# Substitutions in an antibody Fv against a peptidase C14 protein

The target was a peptidase C14 caspase domain-containing protein from Pseudomonadota.

Target sequence: MAVKAVFVGIDRYLDPAIPELSGARRDAMALWALFTDTIEGLAARRLVDEEATHSQVSDAILGTLEDAQADELIVIIFAGHGSPDGRLLLSDTDATDLGNHQNLRGQSAAGMLERLL

Starting Fv, numbered sequentially along each chain: VH: QVQLVQSGAEVKKPGSSVKVSCKASGGKFIVAVFSWVRQAPGQGLEWMGGIKIFFGTTNYAQKFQGRVTITADESTSTAYMELSSLRSEDTAVYYCARYKFHPPSDYGPVTLTIDIWGQGTTVTVSS VL: QSALTQPASVSASPGQSITISCTGTSSDVGYGDSVSWYQQHPGKAPKLLIFDVSKRPSGVSHRFSGSKSGNTASLTISGLQAEDEADYYCSSLNDGYQQVFGTGTKVTVL

Modelled complex:
């Protein structure tokens, strides 16, 4: 069974109103290294800090899903801030948008699972 | 293998709206990204906007912001573009197009390219 | 967003090579590697020739090649043939996730 994975780790956000974390980047890179060392045939994309914009993360997920075969395992790992309503914060998230309670589908772990199931 | 078939030609009056459909067959519609591109007679290609189906997110060129609405219907695998407040300068061929994602190296950004085009829909705006 | 700048027209005799320039900015052509080129014959939809600056899709002749330096991309057509007479557009996905097209170049085969 081939594995395709996306690893996202964000400590530093563009908007200074979003507090910096101290370990999300490291955790994502550690998991990426572990999967790379232990899973033969892994195809992986890794996005950390300023790389992990809304556009880049969404495109990495969509490209991975587009390439996926029916017998492949898809793994998406995110380390970073979440909002109180369960949205994943990305490096270019605007803190003023966090006060806007309108959720776009597919922007949370639950939303992505609903779309895939 | 992906094919995009658009709705037929339209003749419209100034001030009205037009809604063009783009039916996709083949590929995985749920992960598709579409753009709408128009071309006035004798002119170049002009990007209007696009939609990421999975997330339901849209992005519009500033020139068309407020007049264009891009939507999709997953049950029919069809994307739509609606342009309102039509003017004579909106006379053009309107294309839908689908992106292909290109895998990066482990560290590079994902790139994407418009790969498949629909046949085009001629919209004529005249009094 | 301004269109990418291309020469309005280029002409050459069969068998010759031509190069079409596509000049943008650090926010589009100079941003990342998503430059593409399209061929459009009269009355037809555009057809992808080159993606990711220099890569050819399956089925596209090796006579078409692409490159980029700084904010300028180039399409080269070698061994020019009559069927190459068409309009050619460059395109780039810019740093705002918007697709930008070039002004277009009419290629005439003499």
């Amino acid at each position: 069974m081939a594995v395709k994975a996306v690893f996202v780790g964000i400590d530093r956000y563009l908007d200074p109103a979003i507090p910096e974390l101290s370990g999300a980047r490291r955790d994502a890179m550690a998991l990426w290294a572990l999967f790379t060392d232990t899973i033969e045939g892994l195809a992986a994309r890794r996005l950390v800090d300023e790389e992990a914009t809304h556009s880049q993360v969404s495109d990495a997920i969509l490209g991975t899903l587009e390439d996926a075969q029916a017998d492949e395992l898809i793994v998406i790992i995110f380390a970073g801030h979440g909002s109180p309503d369960g949205r994943l914060l990305l490096s270019d998230t605007d803190a003023t948008d966090l006060g806007n309670h309108q959720n776009l589908r597919g922007q949370s772990a639950a939303g992505m699972l609903e779309r895939l199931l | 293998q992906v094919q995009l078939v658009q709705s037929g030609a339209e003749v419209k009056k100034p001030g009205s709206s037009v809604k063009v459909s783009c039916k996709a067959s083949g590929g995985k519609f749920i992960v598709a990204v579409f753009s709408w591109v128009r071309q006035a007679p004798g002119q170049g290609l002009e990007w209007m906007g696009g939609i990421k189906i999975f997330f339901g997110t849209t992005n519009y060129a500033q020139k068309f912001q407020g007049r264009v609405t891009i939507t999709a219907d997953e049950s029919t695998s069809t994307a739509y573009m609606e342009l309102s407040s039509l003017r004579s300068e909106d006379t053009a061929v309107y294309y839908c197009a689908r992106y292909k994602f290109h895998p990066p190296s482990d560290y590079g950004p994902v790139t994407l390219t418009i790969d498949i085009w629909g046949q085009g829909t001629t919209v004529t705006v005249s009094s | 967003q301004s269109a990418l700048t291309q020469p309005a027209s280029v002409s050459a005799s069969p068998g010759q090579s031509i190069t079409i320039s596509c000049t943008g900015t650090s926010s589009d052509v100079g941003y990342g590697d998503s430059v593409s080129w399209y061929q459009q014959h009269p009355g037809k939809a555009p057809k992808l020739l080159i993606f990711d600056v220099s890569k050819r899709p399956s089925g596209v002749s090796h006579r078409f090649s692409g490159s980029k330096s700084g904010n300028t991309a180039s399409l080269t057509i070698s061994g020019l043939q009559a069927e190459d007479e068409a309009d050619y557009y460059c395109s780039s996905l810019n740093d705002g996730y918007q697709q930008v097209f070039g002004t277009g170049t009419k290629v005439t085969v003499l």

All structures and effects on binding below came from computational prediction, not laboratory measurement.

## 1. Heavy-chain I53L, G56P, F101L and L112T

Heavy-chain Phe101 in CDR-H3 lay against target Asp59, Leu62, Gly63 and Glu66, and the Ile53 backbone hydrogen-bonded to target Arg115. Heavy-chain Gly56 and Leu112 only grazed the target. Put simply, these substitutions were predicted to make the binder stick less tightly, and were dropped. Leu101 reached only target Asp59 and Leu62, and positions 53 and 101 lost their backbone hydrogen bonds, though no single substitution could be blamed.

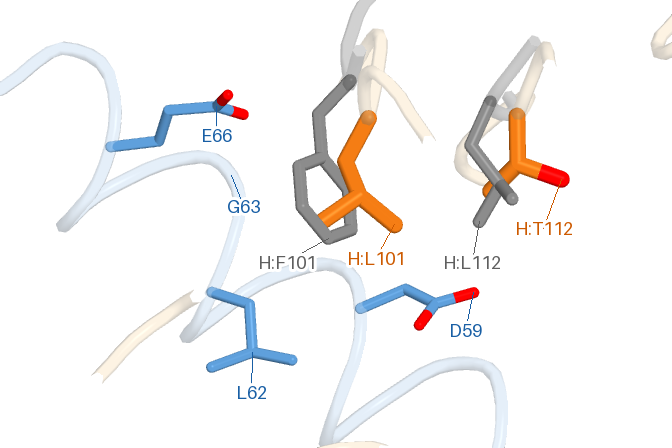
Heavy-chain F101L and L112T, with old side chains gray, new ones orange, and target Asp59, Leu62, Gly63 and Glu66 blue. The close-ups each come from a single predicted structure, whose polar contacts are dashed; a bond that most other predictions lack is treated as absent in the text.

## 2. Heavy-chain P109L

Pro109 in CDR-H3 brushed target Gln56. Relative to the working design, still the starting Fv, this variant was predicted to bind about the same and was not kept. Leucine rested against target Glu51 and Gln56, but covering such polar side chains may have offered little hydrophobic gain.

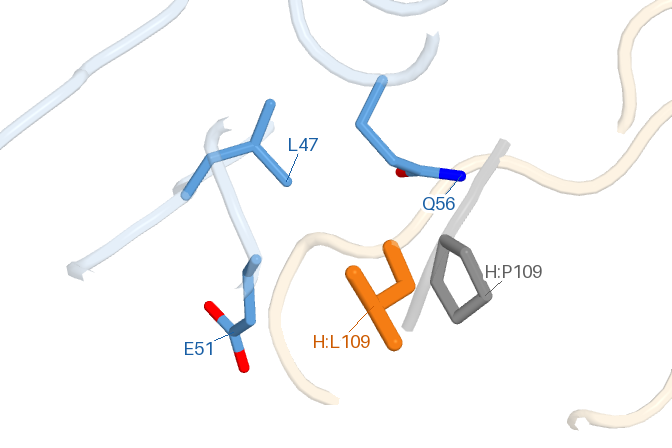
Heavy-chain P109L beside target Leu47, Glu51 and Gln56.

## 3. Heavy-chain F54Y and F101M

Phe54 in CDR-H2 nestled among target Leu62, Met112, Arg115 and Leu116, while heavy-chain Phe101 lay along the target helix from Asp59 to Glu66. The pair rendered the binder less potent in the prediction and was discarded. Tyr54 lost target Met112 and Leu116, and Met101 kept only target Leu62 and Gly63. A hydroxyl plausibly suited the greasy patch poorly, although either substitution could have been responsible.

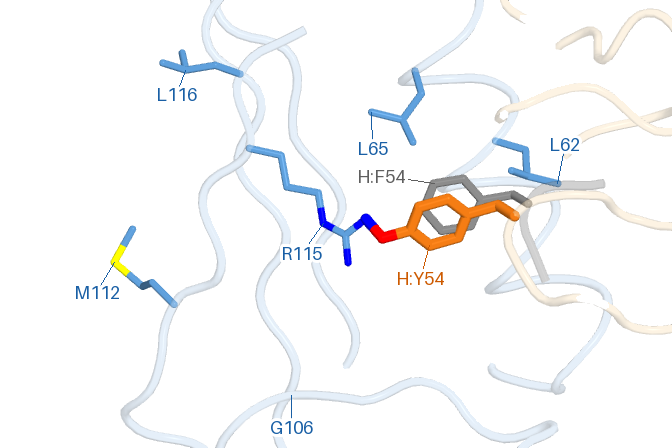
Heavy-chain F54Y among target Leu62, Met112, Arg115 and Leu116.

## 4. Heavy-chain V31L, F101V and P109L, with light-chain D95I

Val31 in CDR-H1 touched target Leu62, Leu65 and Glu66, on the helix that heavy-chain Phe101 also covered. Heavy-chain Pro109 skimmed target Gln56, and light-chain Asp95 had no stable contact. Put simply, the combination was predicted to stick more tightly, and it became the working design.

Leu31 traded target Leu62 for Leu116, Val101 sat over target Gly63, and Leu109 met target Glu51 and Gln56. Heavy-chain His102 gained a backbone hydrogen bond to target Arg45, while heavy-chain Lys28 lost its bonds to the target backbone. Redistributed packing may have helped, but only P109L had been tried alone, without benefit.

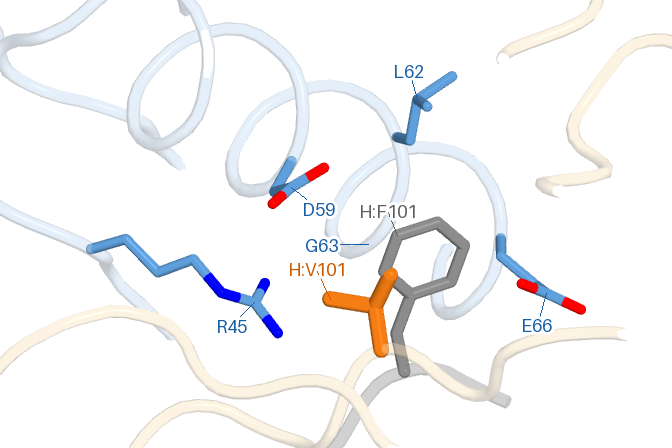
Heavy-chain F101V near target Asp59, Leu62, Gly63 and Glu66.

## 5. Heavy-chain P103L

Pro103 in CDR-H3 lightly touched target Arg45 and Asp67. Relative to the working design, P103L was expected to bind much the same and was set aside. Leucine leaned on target Arg45 and Gly63, but heavy-chain Leu109 left target Glu51, so gains and losses may have cancelled.

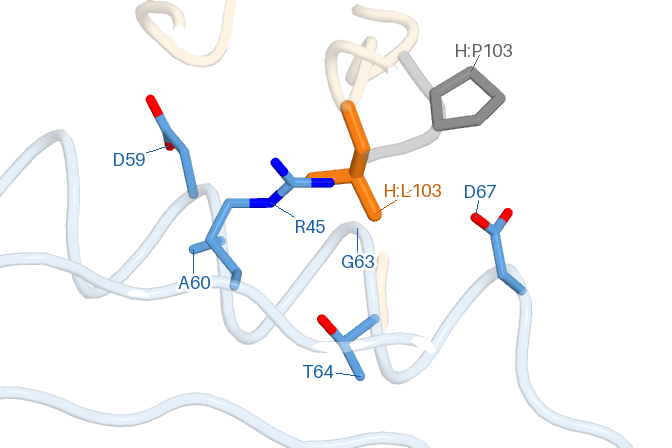
Heavy-chain P103L near target Arg45, Gly63 and Asp67.

## 6. Heavy-chain F54W

Phe54 contacted target Leu62, Met112 and Arg115, with a backbone hydrogen bond to the arginine. F54W rendered the modelled binder less potent than the working design and was dropped. Tryptophan touched target Leu62 and Leu65, giving up Met112 and Arg115. The larger ring probably could not settle where phenylalanine had.

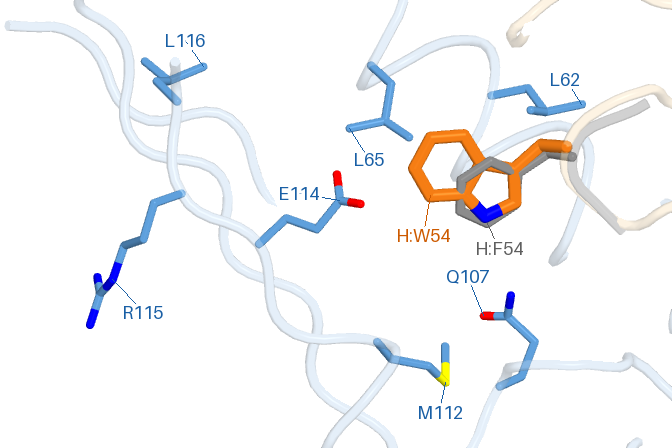
Heavy-chain F54W among target Leu62, Leu65, Met112 and Arg115.

## 7. Heavy-chain L31V, I53F, T58K and H102R

Leu31 touched target Leu65, Glu66 and Leu116, and the His102 backbone bonded to target Arg45. Heavy-chain Ile53 and Thr58 had no persistent contacts. Put simply, this set was computed to loosen binding and was not kept. Val31 exchanged target Leu116 for Leu62, Arg102 lost the hydrogen bond, Phe53 only grazed target Arg115, and Lys58 stayed clear. Heavy-chain Glu74 also lost its salt bridge to target Arg115, so a poorer hold on both target arginines may have contributed.

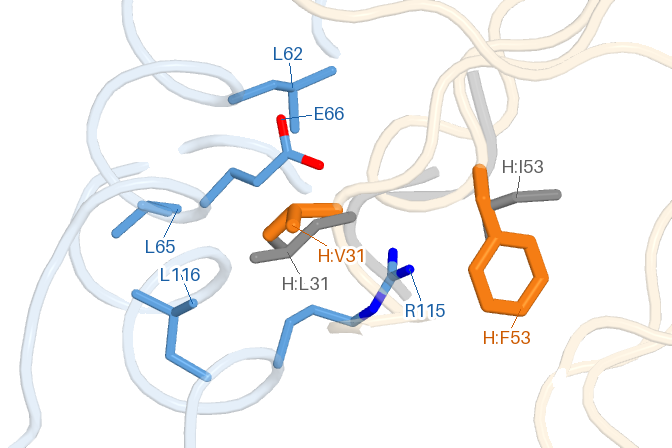
Heavy-chain L31V and I53F near target Leu65, Glu66, Arg115 and Leu116.

## 8. Heavy-chain I53M

Ile53 in CDR-H2 made no lasting target contact. Relative to the working design, I53M was predicted to bind far worse and was discarded. Its backbone gained a hydrogen bond to target Arg115, while neighbouring heavy-chain Lys52 lost target Ser55 and Leu62. These contacts did not explain so large a drop; perhaps branched isoleucine supported the loop's shape.

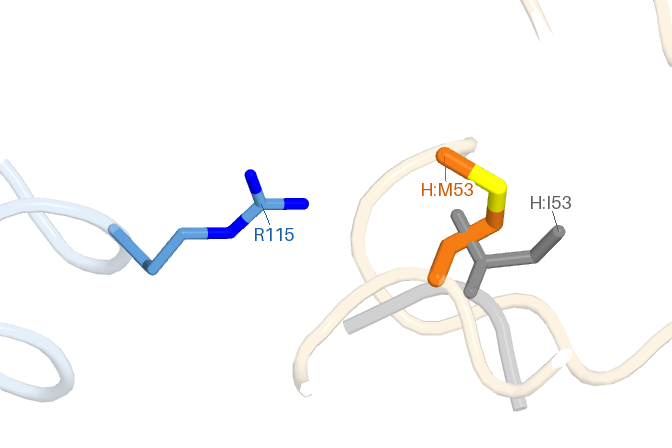
Heavy-chain I53M beside target Arg115.

## 9. Heavy-chain G56E and Y107T

Gly56 in CDR-H2 just reached target Arg105, and Tyr107 in CDR-H3 had no stable contact. The pair rendered the binder more potent in the prediction, and both entered the working design. Glu56 formed salt bridges with target Arg105 and Arg115, heavy-chain Phe55 shifted onto target Gly106 and Met112, and Thr107 stayed off the target. Charge pairing was a plausible reason, but G56E was never tested alone.

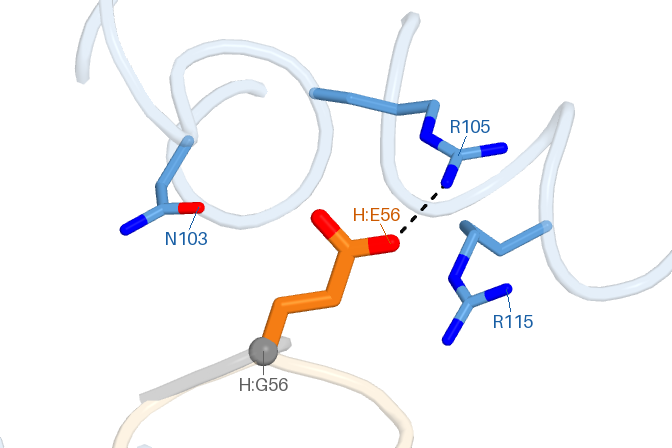
Heavy-chain G56E near target Asn103, Arg105 and Arg115.

## 10. Heavy-chain V33I

Val33 in CDR-H1 made only glancing contact with target Leu62. Put simply, V33I was predicted to make the binder stick more tightly, and it was carried forward. Isoleucine pressed against that leucine with no other contacts changing, suggesting that one extra carbon filled a small hydrophobic gap.

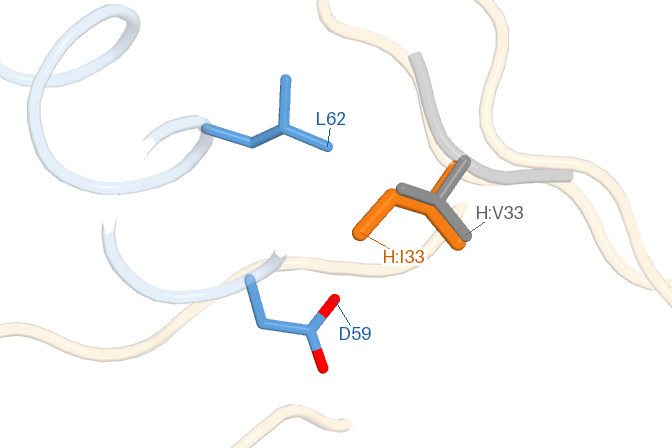
Heavy-chain V33I beside target Asp59 and Leu62.

## 11. Heavy-chain K52H, I53V, F55L and V101L

Lys52 bonded to target Ser58 and Asp59, and the Ile53 backbone now bonded to target Arg115. Phe55 covered target Ser58, Ile61, Leu62, Gly106 and Met112, while Val101 touched target Gly63. Relative to the working design, the variant was predicted to bind far worse and was dropped. It could not be placed reliably on the target, leaving its contacts unknown. Removing both a salt bridge and a broad aromatic contact may have undermined CDR-H2.

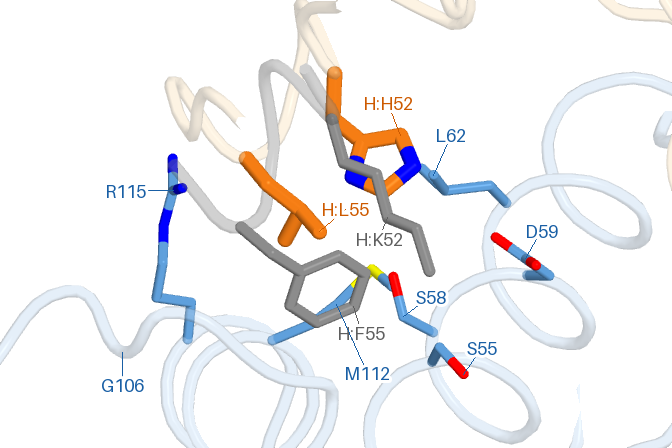
Heavy-chain F55L and K52H with target Ser58, Asp59, Leu62 and Met112.

## 12. Heavy-chain K28Y, F54Y, E56D and P103L

Phe54 occupied the target's hydrophobic patch, Glu56 bridged target Arg105 and Arg115, and heavy-chain Lys28 and Pro103 made marginal contacts. Together the substitutions rendered the modelled binder far less potent, and none was kept. The binder shifted position: Tyr54 retained only target Leu62, Asp56 and Tyr28 had no stable contacts, and Leu103 met target Arg45 and Gly63. Tyrosine's poor packing echoed variant 3, and aspartate may have been too short to reach the arginines, but neither effect was isolated.

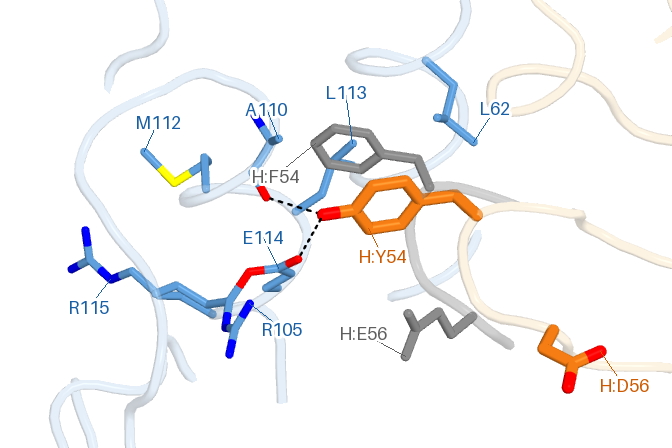
Heavy-chain F54Y and E56D with target Leu62, Arg105, Met112 and Arg115.

## 13. Heavy-chain V110G

Val110 in CDR-H3 rested on target Gln56, Asp59 and Ala60, and its backbone bonded to the glutamine. Put simply, V110G was predicted to make the binder stick less tightly, so valine stayed. Glycine held none of these contacts, and heavy-chain His102 and Pro104 lost contacts along the target's Ala43–Arg45 strand. Valine probably both filled space and steadied the loop.

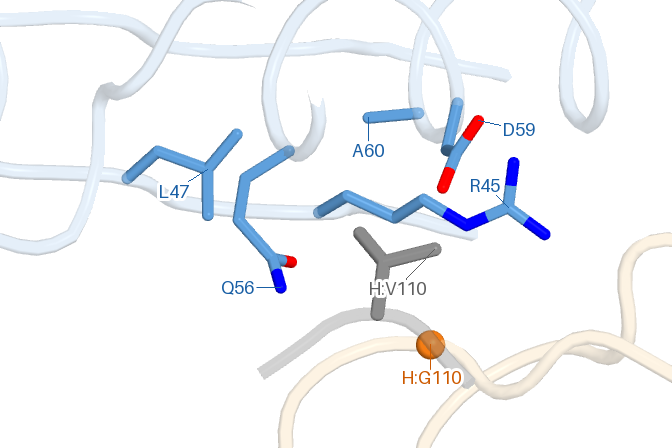
Heavy-chain V110G near target Gln56, Asp59 and Ala60.

## 14. Heavy-chain F54I, P103Y and L112F, with light-chain Y97W

Heavy-chain Phe54 sat in the hydrophobic patch, Pro103 grazed target Arg45 and Asp67, and Leu112 touched target Asp59. Light-chain Tyr97 contacted target Ser55 and hydrogen-bonded to Asp59. Relative to the working design, this variant was expected to bind far worse and was discarded. No trustworthy arrangement of the complex emerged, so loss of the Phe54 ring and crowding around target Asp59 remained guesses at the cause.

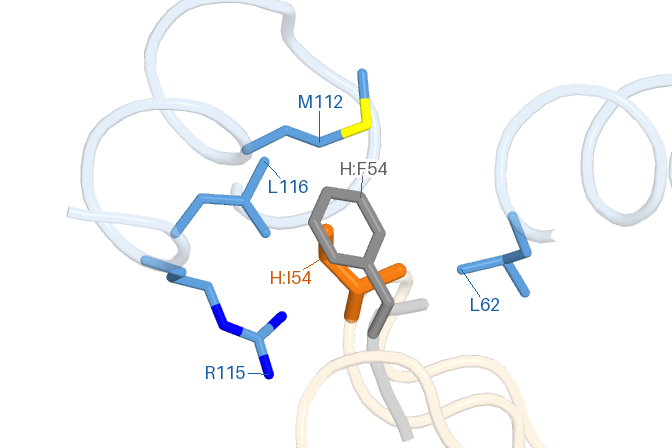
Heavy-chain F54I with target Leu62, Met112, Arg115 and Leu116.

## 15. Heavy-chain E56Q, P103Q and L112K, with light-chain Y97Q

Heavy-chain Glu56 paired with target Arg105 and Arg115, and Pro103 skimmed target Arg45 and Asp67. Heavy-chain Leu112 and light-chain Tyr97 both touched target Asp59. The substitutions left the modelled binder about equally potent and were not adopted. Gln56 lost both salt bridges, but Lys112 formed one with target Asp59, Gln97 hydrogen-bonded to target Ser55, and Gln103 remained peripheral. Either the new bonds compensated, or the Glu56 bridges mattered less than they appeared to.

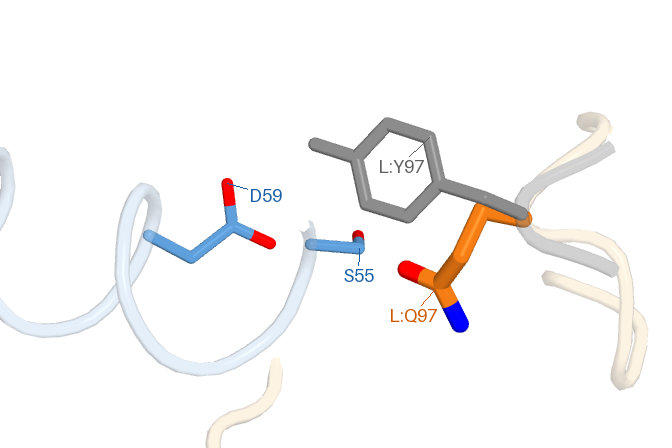
Light-chain Y97Q beside target Ser55 and Asp59.

## 16. Heavy-chain K52Y and L112F

Lys52 hydrogen-bonded to target Ser58, formed a salt bridge with Asp59 and lay against Leu62. Heavy-chain Leu112 touched the same aspartate. Put simply, the pair was predicted to make the binder stick far less tightly and was dropped. Its placement was too uncertain to assign contacts. Two bulky, uncharged rings plausibly suited target Asp59 poorly, though their effects could not be separated.

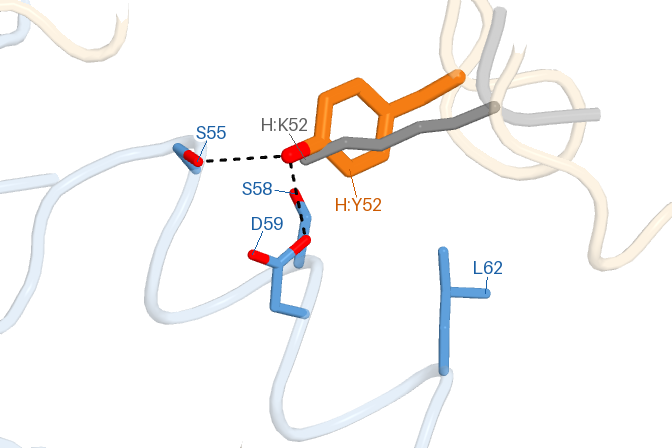
Heavy-chain K52Y with target Ser55, Ser58, Asp59 and Leu62.

## The final design and what the target favors

The best design was variant 10, predicted to bind far better than the start. It carried heavy-chain V31L, V33I, G56E, F101V, Y107T and P109L, plus light-chain D95I.

Final sequence: VH: QVQLVQSGAEVKKPGSSVKVSCKASGGKFILAIFSWVRQAPGQGLEWMGGIKIFFETTNYAQKFQGRVTITADESTSTAYMELSSLRSEDTAVYYCARYKVHPPSDTGLVTLTIDIWGQGTTVTVSS VL: QSALTQPASVSASPGQSITISCTGTSSDVGYGDSVSWYQQHPGKAPKLLIFDVSKRPSGVSHRFSGSKSGNTASLTISGLQAEDEADYYCSSLNIGYQQVFGTGTKVTVL

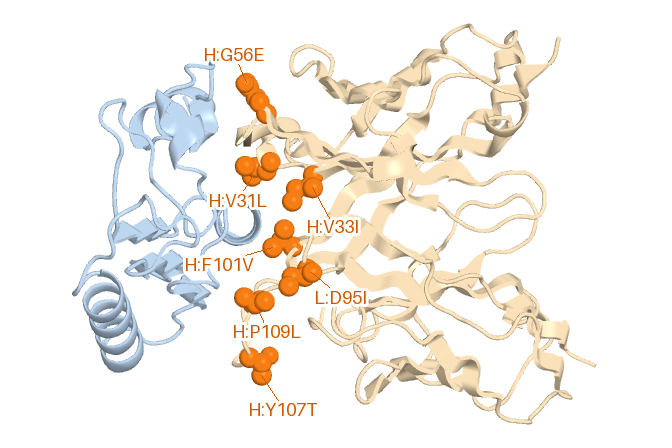
The final complex, with the target pale blue, the binder pale orange and the side chains that differ from the start as orange spheres.

The predictions favored closely fitted hydrophobic side chains around target Leu62 and Met112: phenylalanines at heavy-chain 54 and 55, and isoleucine at 33, the only gain traced to a single substitution. Around that patch they favored complementary charges, with heavy-chain Lys52 facing target Asp59 and, less certainly, heavy-chain Glu56 facing target Arg105 and Arg115. In CDR-H3, the best model placed compact Val101 and Val110 against the target helix and paired Arg98 and Lys100 with target Glu66 and Asp67.

The predictions disfavored tryptophan at heavy-chain 54, methionine at 53 and glycine at 110. Every variant that replaced heavy-chain Lys52, Ile53, Phe54 or Phe55 fared worse, though most carried other substitutions too. The favored course was to preserve that CDR-H2 stretch and fill small gaps beside it.